The target is a histidine kinase from Aliidiomarina, and the sequence may cover just one of its domains.

Target sequence: MTFINKFESLDKELLSQYHELLGEEGLTQSLDTFARLMPEYIAELERFAQAQQDDDFRRQAHKVKGGCRSLGFARLGALMQYLEKDHWQWSEVPALIADARQWLAEDQETARQWLKAKS

Starting binder: SKEEIKKKDRVLLRKAYFEAFAEGIDLPDSVYNYIVIDPPEKEINLSKFQEELGEQIAKLKKKYKGLSTDEELLEFFEELVKKFKN

The predicted pose of the binder on its target:
């Protein structure tokens, strides 16, 4: 996943625009919503992968991609686009899901530290 | 400036897209492209649009227990944007 490693973890310009428009409270609410939903959405990806349901898996990746990109989770969004649209083998997917979970944890922490520093 | 207004419009449209995501609505790329990447040329009342979008998404979720087709979703967002262009 060489090209995905070139993405910054967060789109900080987008996050700054959210902070300016919504304030700390509004952006925190969006981050909390994202944190609540993403583990279940990734678990659903994993269930579709275990069943090798290609269409369902790619539709779920598309949904997760939209959420990631809309809130500035850039490398997660790039990973979801790869899962949605690229050519890969099912044998690769467990490692990519593990990456998604790791990056979710890391990037959420980065976003919250960034927001705390803005306050 | 016009550029600052367009940035705010894009942020509010992305927020609206995120709200659809939070409601479990899977919006097609055409809707994302239409309202987030390449939004309408003319200025819209985004605070009113955001309010109406939330209400309409809730109605869609109740009515269809999920979404019908990409065409219906795109038409829905196109009609919302038209309402707030004036």

All structures and binding effects described here are predicted by computation, with no experimental measurement behind them.

## Round 1: position 18

What happens if we make F18N in the binder's first helix? The substitution is predicted to weaken binding. In the starting design, our baseline, F18 rests against the target's S30, T33, F34 and L71. With asparagine, the complex can no longer be modelled with confidence, so we have no new contacts to read. A small polar amide is probably a poor replacement for a ring in such a largely nonpolar patch. We keep the baseline.

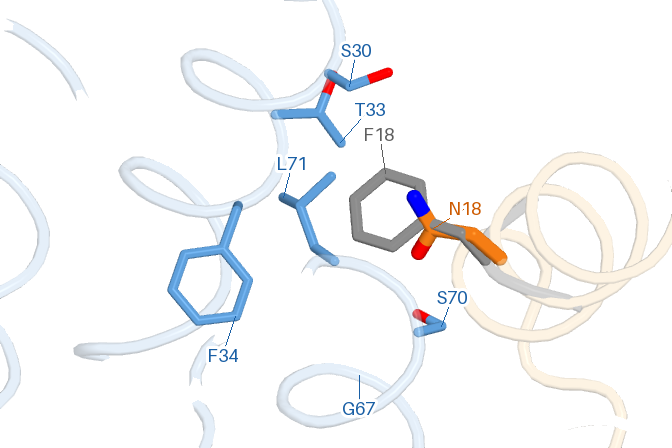
F18N beside target S30, T33, F34 and L71, with the old side chain in gray, the new one in orange and the target's residues in blue. Throughout, dashed lines are the polar contacts of just the one model drawn; the text follows the consensus of the predictions, so the two can differ.

## Round 2: positions 21 and 27

How does the binder respond to F21A+L27V, in the first helix and the following loop? Weaker binding is predicted, and the pair is dropped. Binder F21 lies against the target's Y41, K63 and G67, with a backbone hydrogen bond to Y41, while binder L27 only grazes the target's H62. The variant has no reliable placement. Losing the ring is the obvious suspect, but we cannot assign blame when both residues change together.

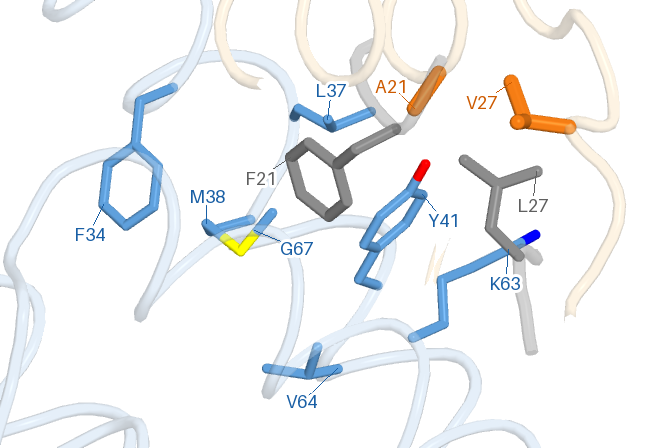
F21A+L27V, with nearby target residues including F34, Y41, K63 and G67.

## Round 3: position 18

What about F18T? Threonine, too, is predicted to weaken binding, and the model again fails to settle on a binding arrangement. Threonine offers a methyl group, but it is short, and its branching next to the backbone is somewhat unfavorable in a helix. It probably cannot cover the surface that the ring spans from the target's S30 to L71. F18 stays.

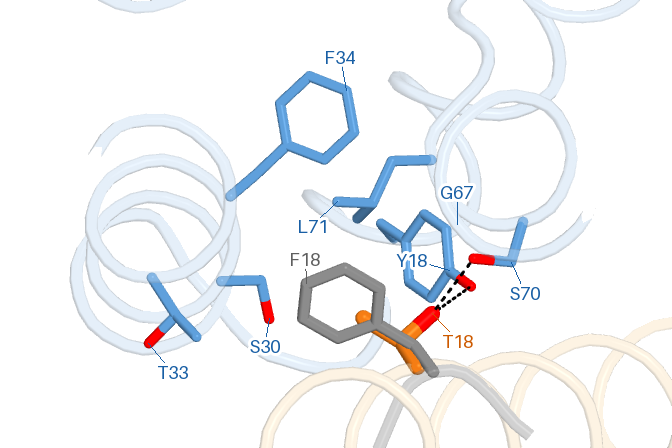
F18T, with target residues including S30, T33, F34 and L71.

## Round 4: positions 17 and 32

What does Y17A+Y32F do, with one substitution in each of the first two helices? Predicted binding is essentially unchanged. Binder Y17 sits against the target's G66, whereas A17 only brushes target S70. In the second helix, F32 keeps the tyrosine's contact with target R69 and also reaches G66. Elsewhere, binder K15 gains a hydrogen bond to target S30.

Perhaps neither the ring at 17 nor the hydroxyl at 32 is essential, or perhaps gains and losses cancel. Neither substitution is carried forward.

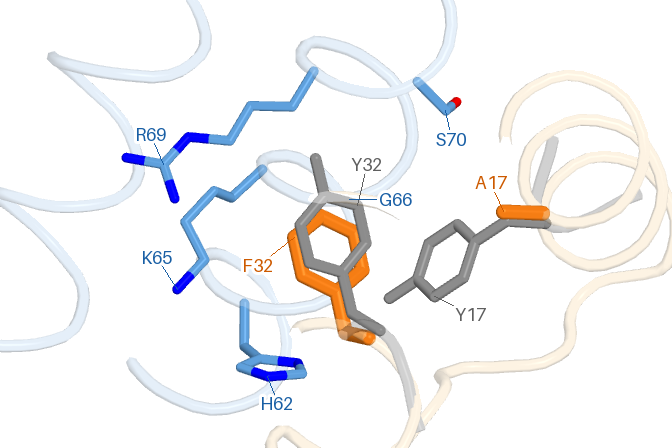
Y17A+Y32F, with target residues including G66, R69 and S70.

## Round 5: positions 15 and 21

Where does K15L+F21W, both in the first helix, take us? This pair is predicted to strengthen binding, and it becomes the baseline. Binder L15 touches the target's L22 just as the lysine did, but now nonpolar meets nonpolar. Binder W21 keeps the contacts with target Y41 and G67 and extends to F34, L37, M38 and G66. The backbone hydrogen bond to Y41 gives way to a hydrogen bond with the backbone of target K63. Binder V11 loses touch with target L21.

Tryptophan has a broader ring system than phenylalanine and an NH that can donate a hydrogen bond, and the neighboring target glycines leave it room. That is an attractive explanation, though leucine may share the credit.

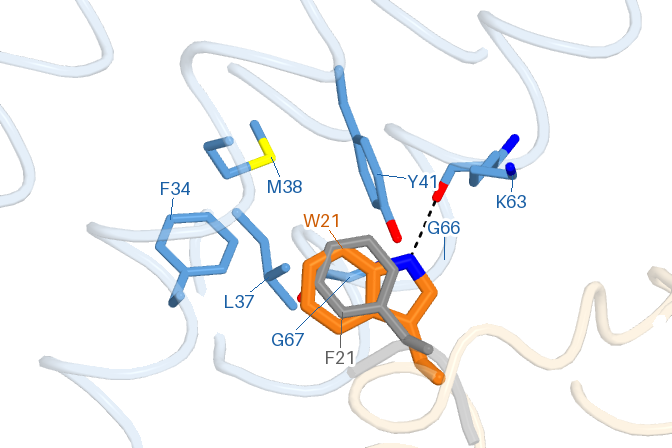
F21W among target F34, L37, M38, Y41, K63, G66 and G67.

## Round 6: positions 11 and 28

What should we expect from V11I+P28I? Together they are predicted to weaken binding. In the baseline, V11 of the first helix nestles against the target's Q17 and Y18, and P28 in the binder's loop makes only glancing contact with target H62. The variant's position on the target is uncertain. Isoleucine might crowd the first site, or removing proline might loosen the loop, and this round cannot separate the two. We adopt neither.

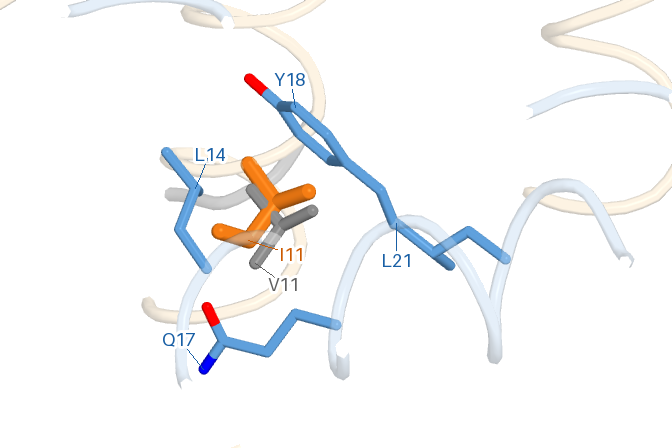
V11I beside target L14, Q17, Y18 and L21.

## Round 7: position 17

How does Y17K fare on its own? The prediction is weaker binding, so tyrosine remains. In this baseline, binder Y17 covers the target's G66 and S70. Lysine scarcely reaches S70, and the whole binder shifts. Its V11 and L46 pick up target L21, and its Q50 meets target L22. In exchange, binder L12 leaves L21, binder L27 loses its backbone hydrogen bond to target H62, and binder D29 loses its salt bridge to target K65.

Since alanine was tolerated alongside Y32F, the missing ring may not be the whole story. A positive charge near the target's K65 and R69 could also be unwelcome.

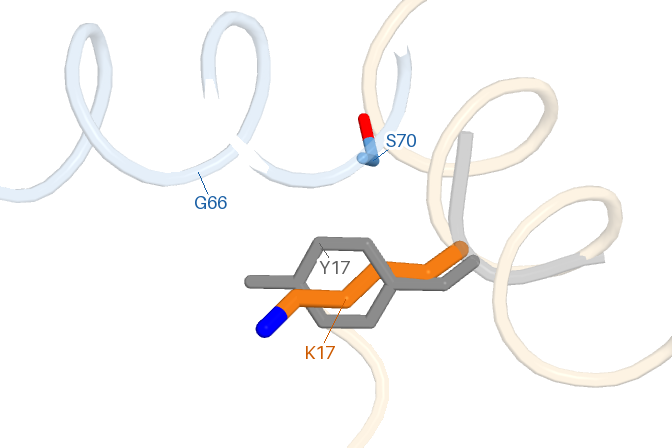
Y17K beside target G66 and S70.

## Round 8: positions 17 and 18

What follows from Y17D+F18I, at neighboring positions in the first helix? Binding is predicted to weaken sharply, and the baseline stands. The binder's Y17 covers target G66 and S70, and its F18 meets target S30, F34, S70 and L71. Without both rings, no dependable complex emerges. Isoleucine is nonpolar but lacks a flat face, while aspartate is charged and forms helices poorly. Either or both could be responsible.

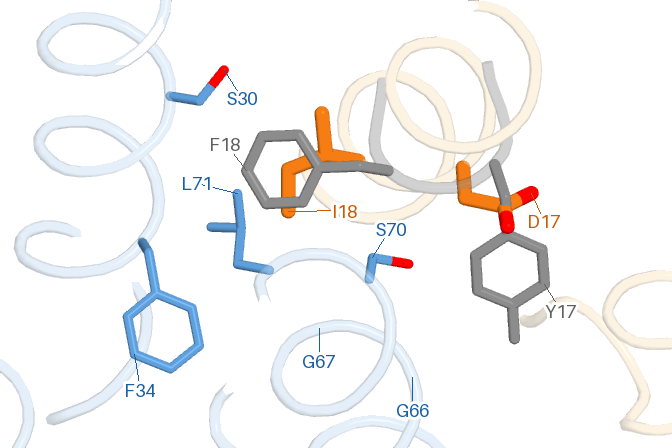
Y17D+F18I, with target residues including F34, G66, S70 and L71.

## Round 9: position 11

What does V11H bring to the first helix? It is predicted to weaken binding and is set aside. Valine contacts the target's Q17 and Y18, while histidine keeps Q17 and trades Y18 for L14. Binder L15 gains a backbone hydrogen bond to target Y18, yet the design still falls behind. Together with round 6, this suggests that a compact nonpolar side chain suits the spot.

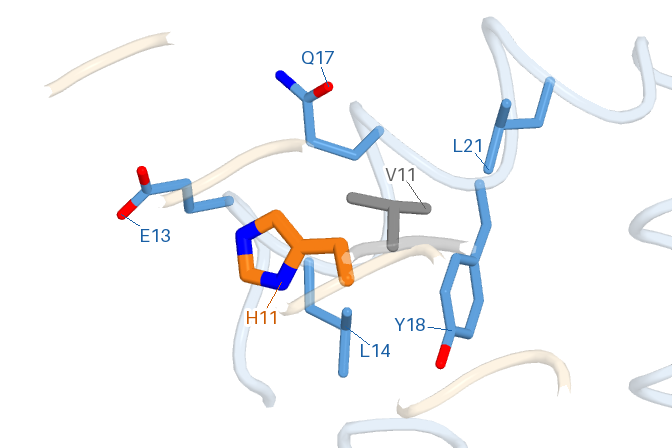
V11H, with target residues including L14, Q17 and Y18.

## Round 10: position 18

How does F18N behave now that the binder carries L15 and W21? Once again, binding is predicted to weaken, and we retain F18. This time we can inspect the contacts. Asparagine touches the target's S70 and forms a hydrogen bond with it, but gives up the ring's contacts with target S30, F34 and L71. A hydrogen bond that water could also supply apparently does not repay the lost nonpolar packing.

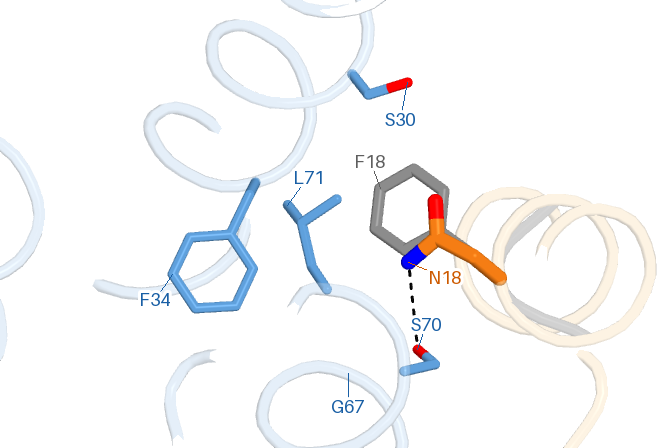
F18N, with target residues including S30, F34, S70 and L71.

## Round 11: position 28

Does P28L, in the binder's loop, make a difference? It does: leucine is predicted to weaken binding, so proline stays. Proline only skims the target's H62, and leucine makes no consistent contact at all. So small a change in contact explains little. Proline restricts the backbone and may help position binder D26 and D29 against the target, an idea that also fits round 6.

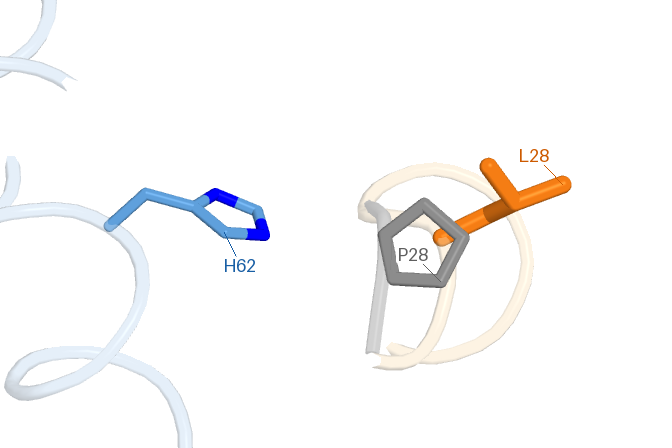
P28L near target H62.

## Round 12: positions 8 and 27

What comes of K8F+L27R, in the first helix and the loop? A much weaker interaction is predicted, and both substitutions are discarded. Binder K8 lies just within reach of the target's E20, and binder L27 makes a backbone hydrogen bond to target H62. The variant cannot be placed with any certainty. Phenylalanine removes a possible attraction to E20, while arginine adds positive charge near the target's K63 and K65, but their separate effects are unknown.

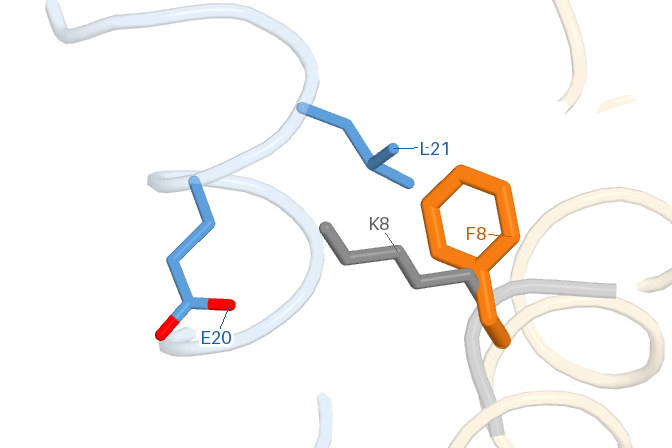
K8F near target E20 and L21.

## Round 13: position 27

And what if L27Q changes the loop alone? This substitution is predicted to weaken binding, leaving the baseline as it is. The model gives no trustworthy arrangement for the complex. Leucine's hydrogen bond to the target's H62 uses the backbone, which glutamine also has, so that contact does not explain the result. The leucine side chain may instead support the loop's shape, which would fit the variants carrying valine and arginine as well.

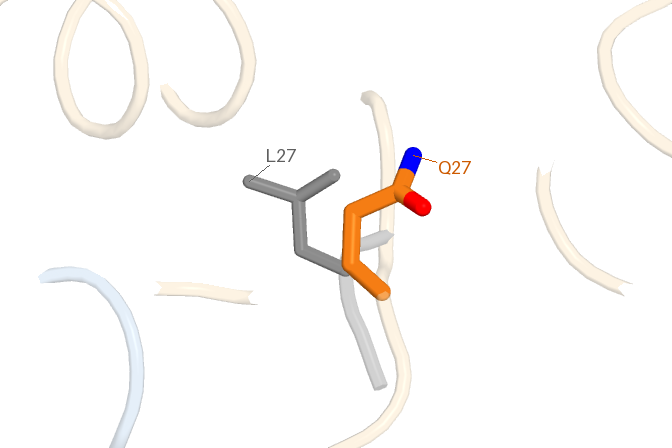
L27Q, with no target residue close enough to be drawn.

## Round 14: position 9

What effect does D9N have, early in the first helix? It is predicted to strengthen binding greatly, giving us a new baseline. Yet neither aspartate nor asparagine makes a lasting contact with the target. The differences appear elsewhere: binder R14 gains a hydrogen bond to the backbone of target R69, and binder L15 gains a backbone hydrogen bond to target Y18. Binder L27 loses its bond to target H62.

Removing a negative charge may alter how the helix sits, but the contacts do not establish why the gain is so large. Recall that the L15 bond also appeared in round 9, without an overall benefit.

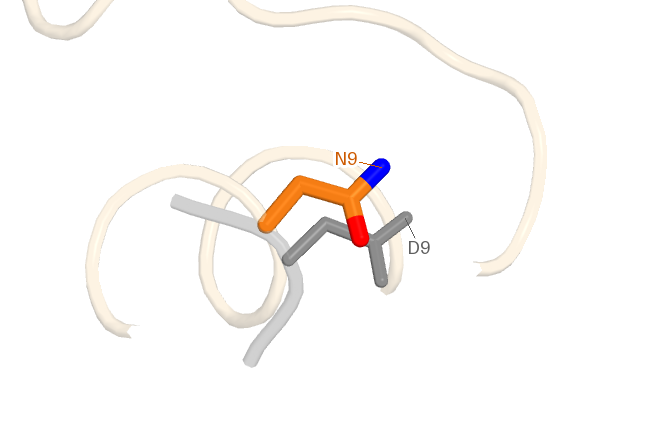
D9N, with no target residue near enough to appear.

## Round 15: positions 15 and 29

How does L15I+D29Q compare? The pair is predicted to weaken binding severely and is not kept. Binder D29, in the second helix, forms a hydrogen bond with the target's H62 and salt bridges with its K65, R69 and K85, despite the like charge of target E84 nearby. Neutral glutamine makes only marginal contact with those positive residues. Binder I15 still meets target Y18 and L22 but loses the backbone hydrogen bond to Y18.

The effects spread. On the binder, R14 loses its bond to target R69, F18 leaves target S70, and W21 leaves target G66, although L27 regains its bond to target H62 and Q50 bonds to the backbone of target L21. The lost salt bridges are a likely cause, but isoleucine may contribute.

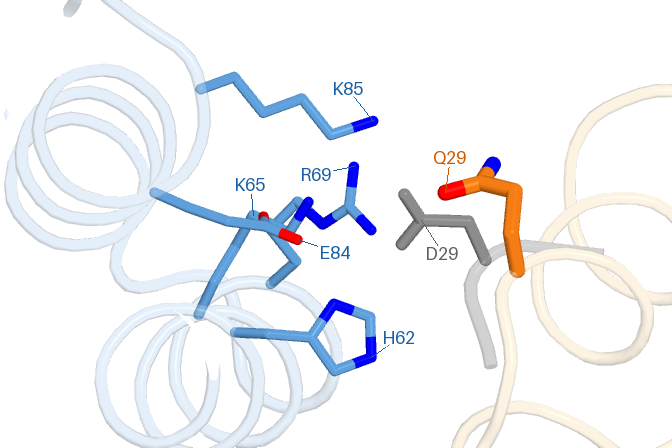
D29Q among target H62, K65, R69, E84 and K85.

## Round 16: position 47

What does S47E do in the binder's third helix? It leaves predicted binding about where it was. Neither serine nor glutamate stays in contact with the target, so the added charge presumably has little to act on. We keep serine.

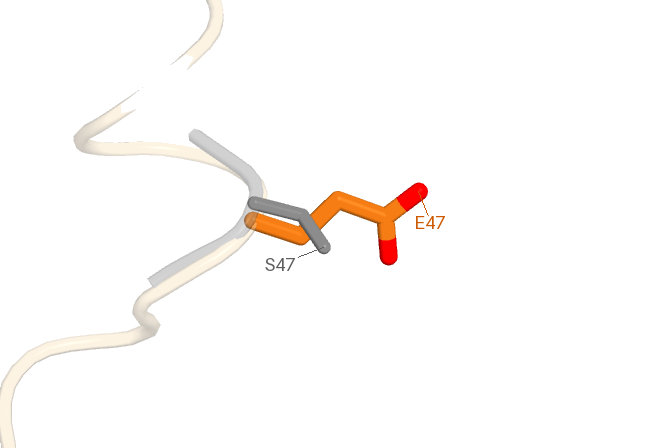
S47E, with no target residue within drawing range.

## What the predictions favor

The best design is the baseline from round 14, carrying D9N+K15L+F21W. Its interface is modelled with confidence, and it is predicted to bind far more strongly than the starting binder.

Final binder: SKEEIKKKNRVLLRLAYFEAWAEGIDLPDSVYNYIVIDPPEKEINLSKFQEELGEQIAKLKKKYKGLSTDEELLEFFEELVKKFKN

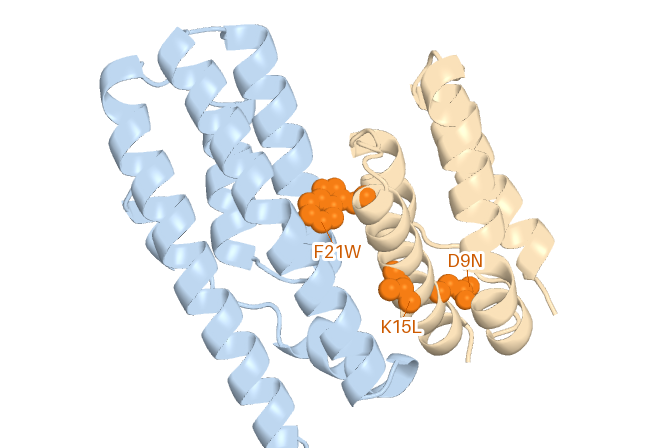
The whole final complex, with the target in pale blue, the binder in pale orange and the side chains that differ from the start as orange spheres.

So what does this target want? The predictions favor a first helix that presents large aromatic side chains: phenylalanine at 18 against the target's S30, T33, F34, S70 and L71, and tryptophan at 21 against its F34, L37, M38, Y41, G66 and G67. Binder V11, L12 and L15 extend that nonpolar face over the target's Y18, L21 and L22, although L15 and W21 were only introduced together. Binder R14 adds a salt bridge to target D11 and a hydrogen bond to the backbone of target R69.

Beyond that helix, the models favor keeping binder D26 near the target's H62 and a negative charge at 29 facing its K65, R69 and K85. Binder L27 and P28, and asparagine at 9, also appear to matter despite little direct contact. Tyrosines at 17 and 32 contribute contacts but may be replaceable. The predictions argue against small polar residues at 18, lysine at 17, histidine at 11, glutamine at 27 and leucine at 28.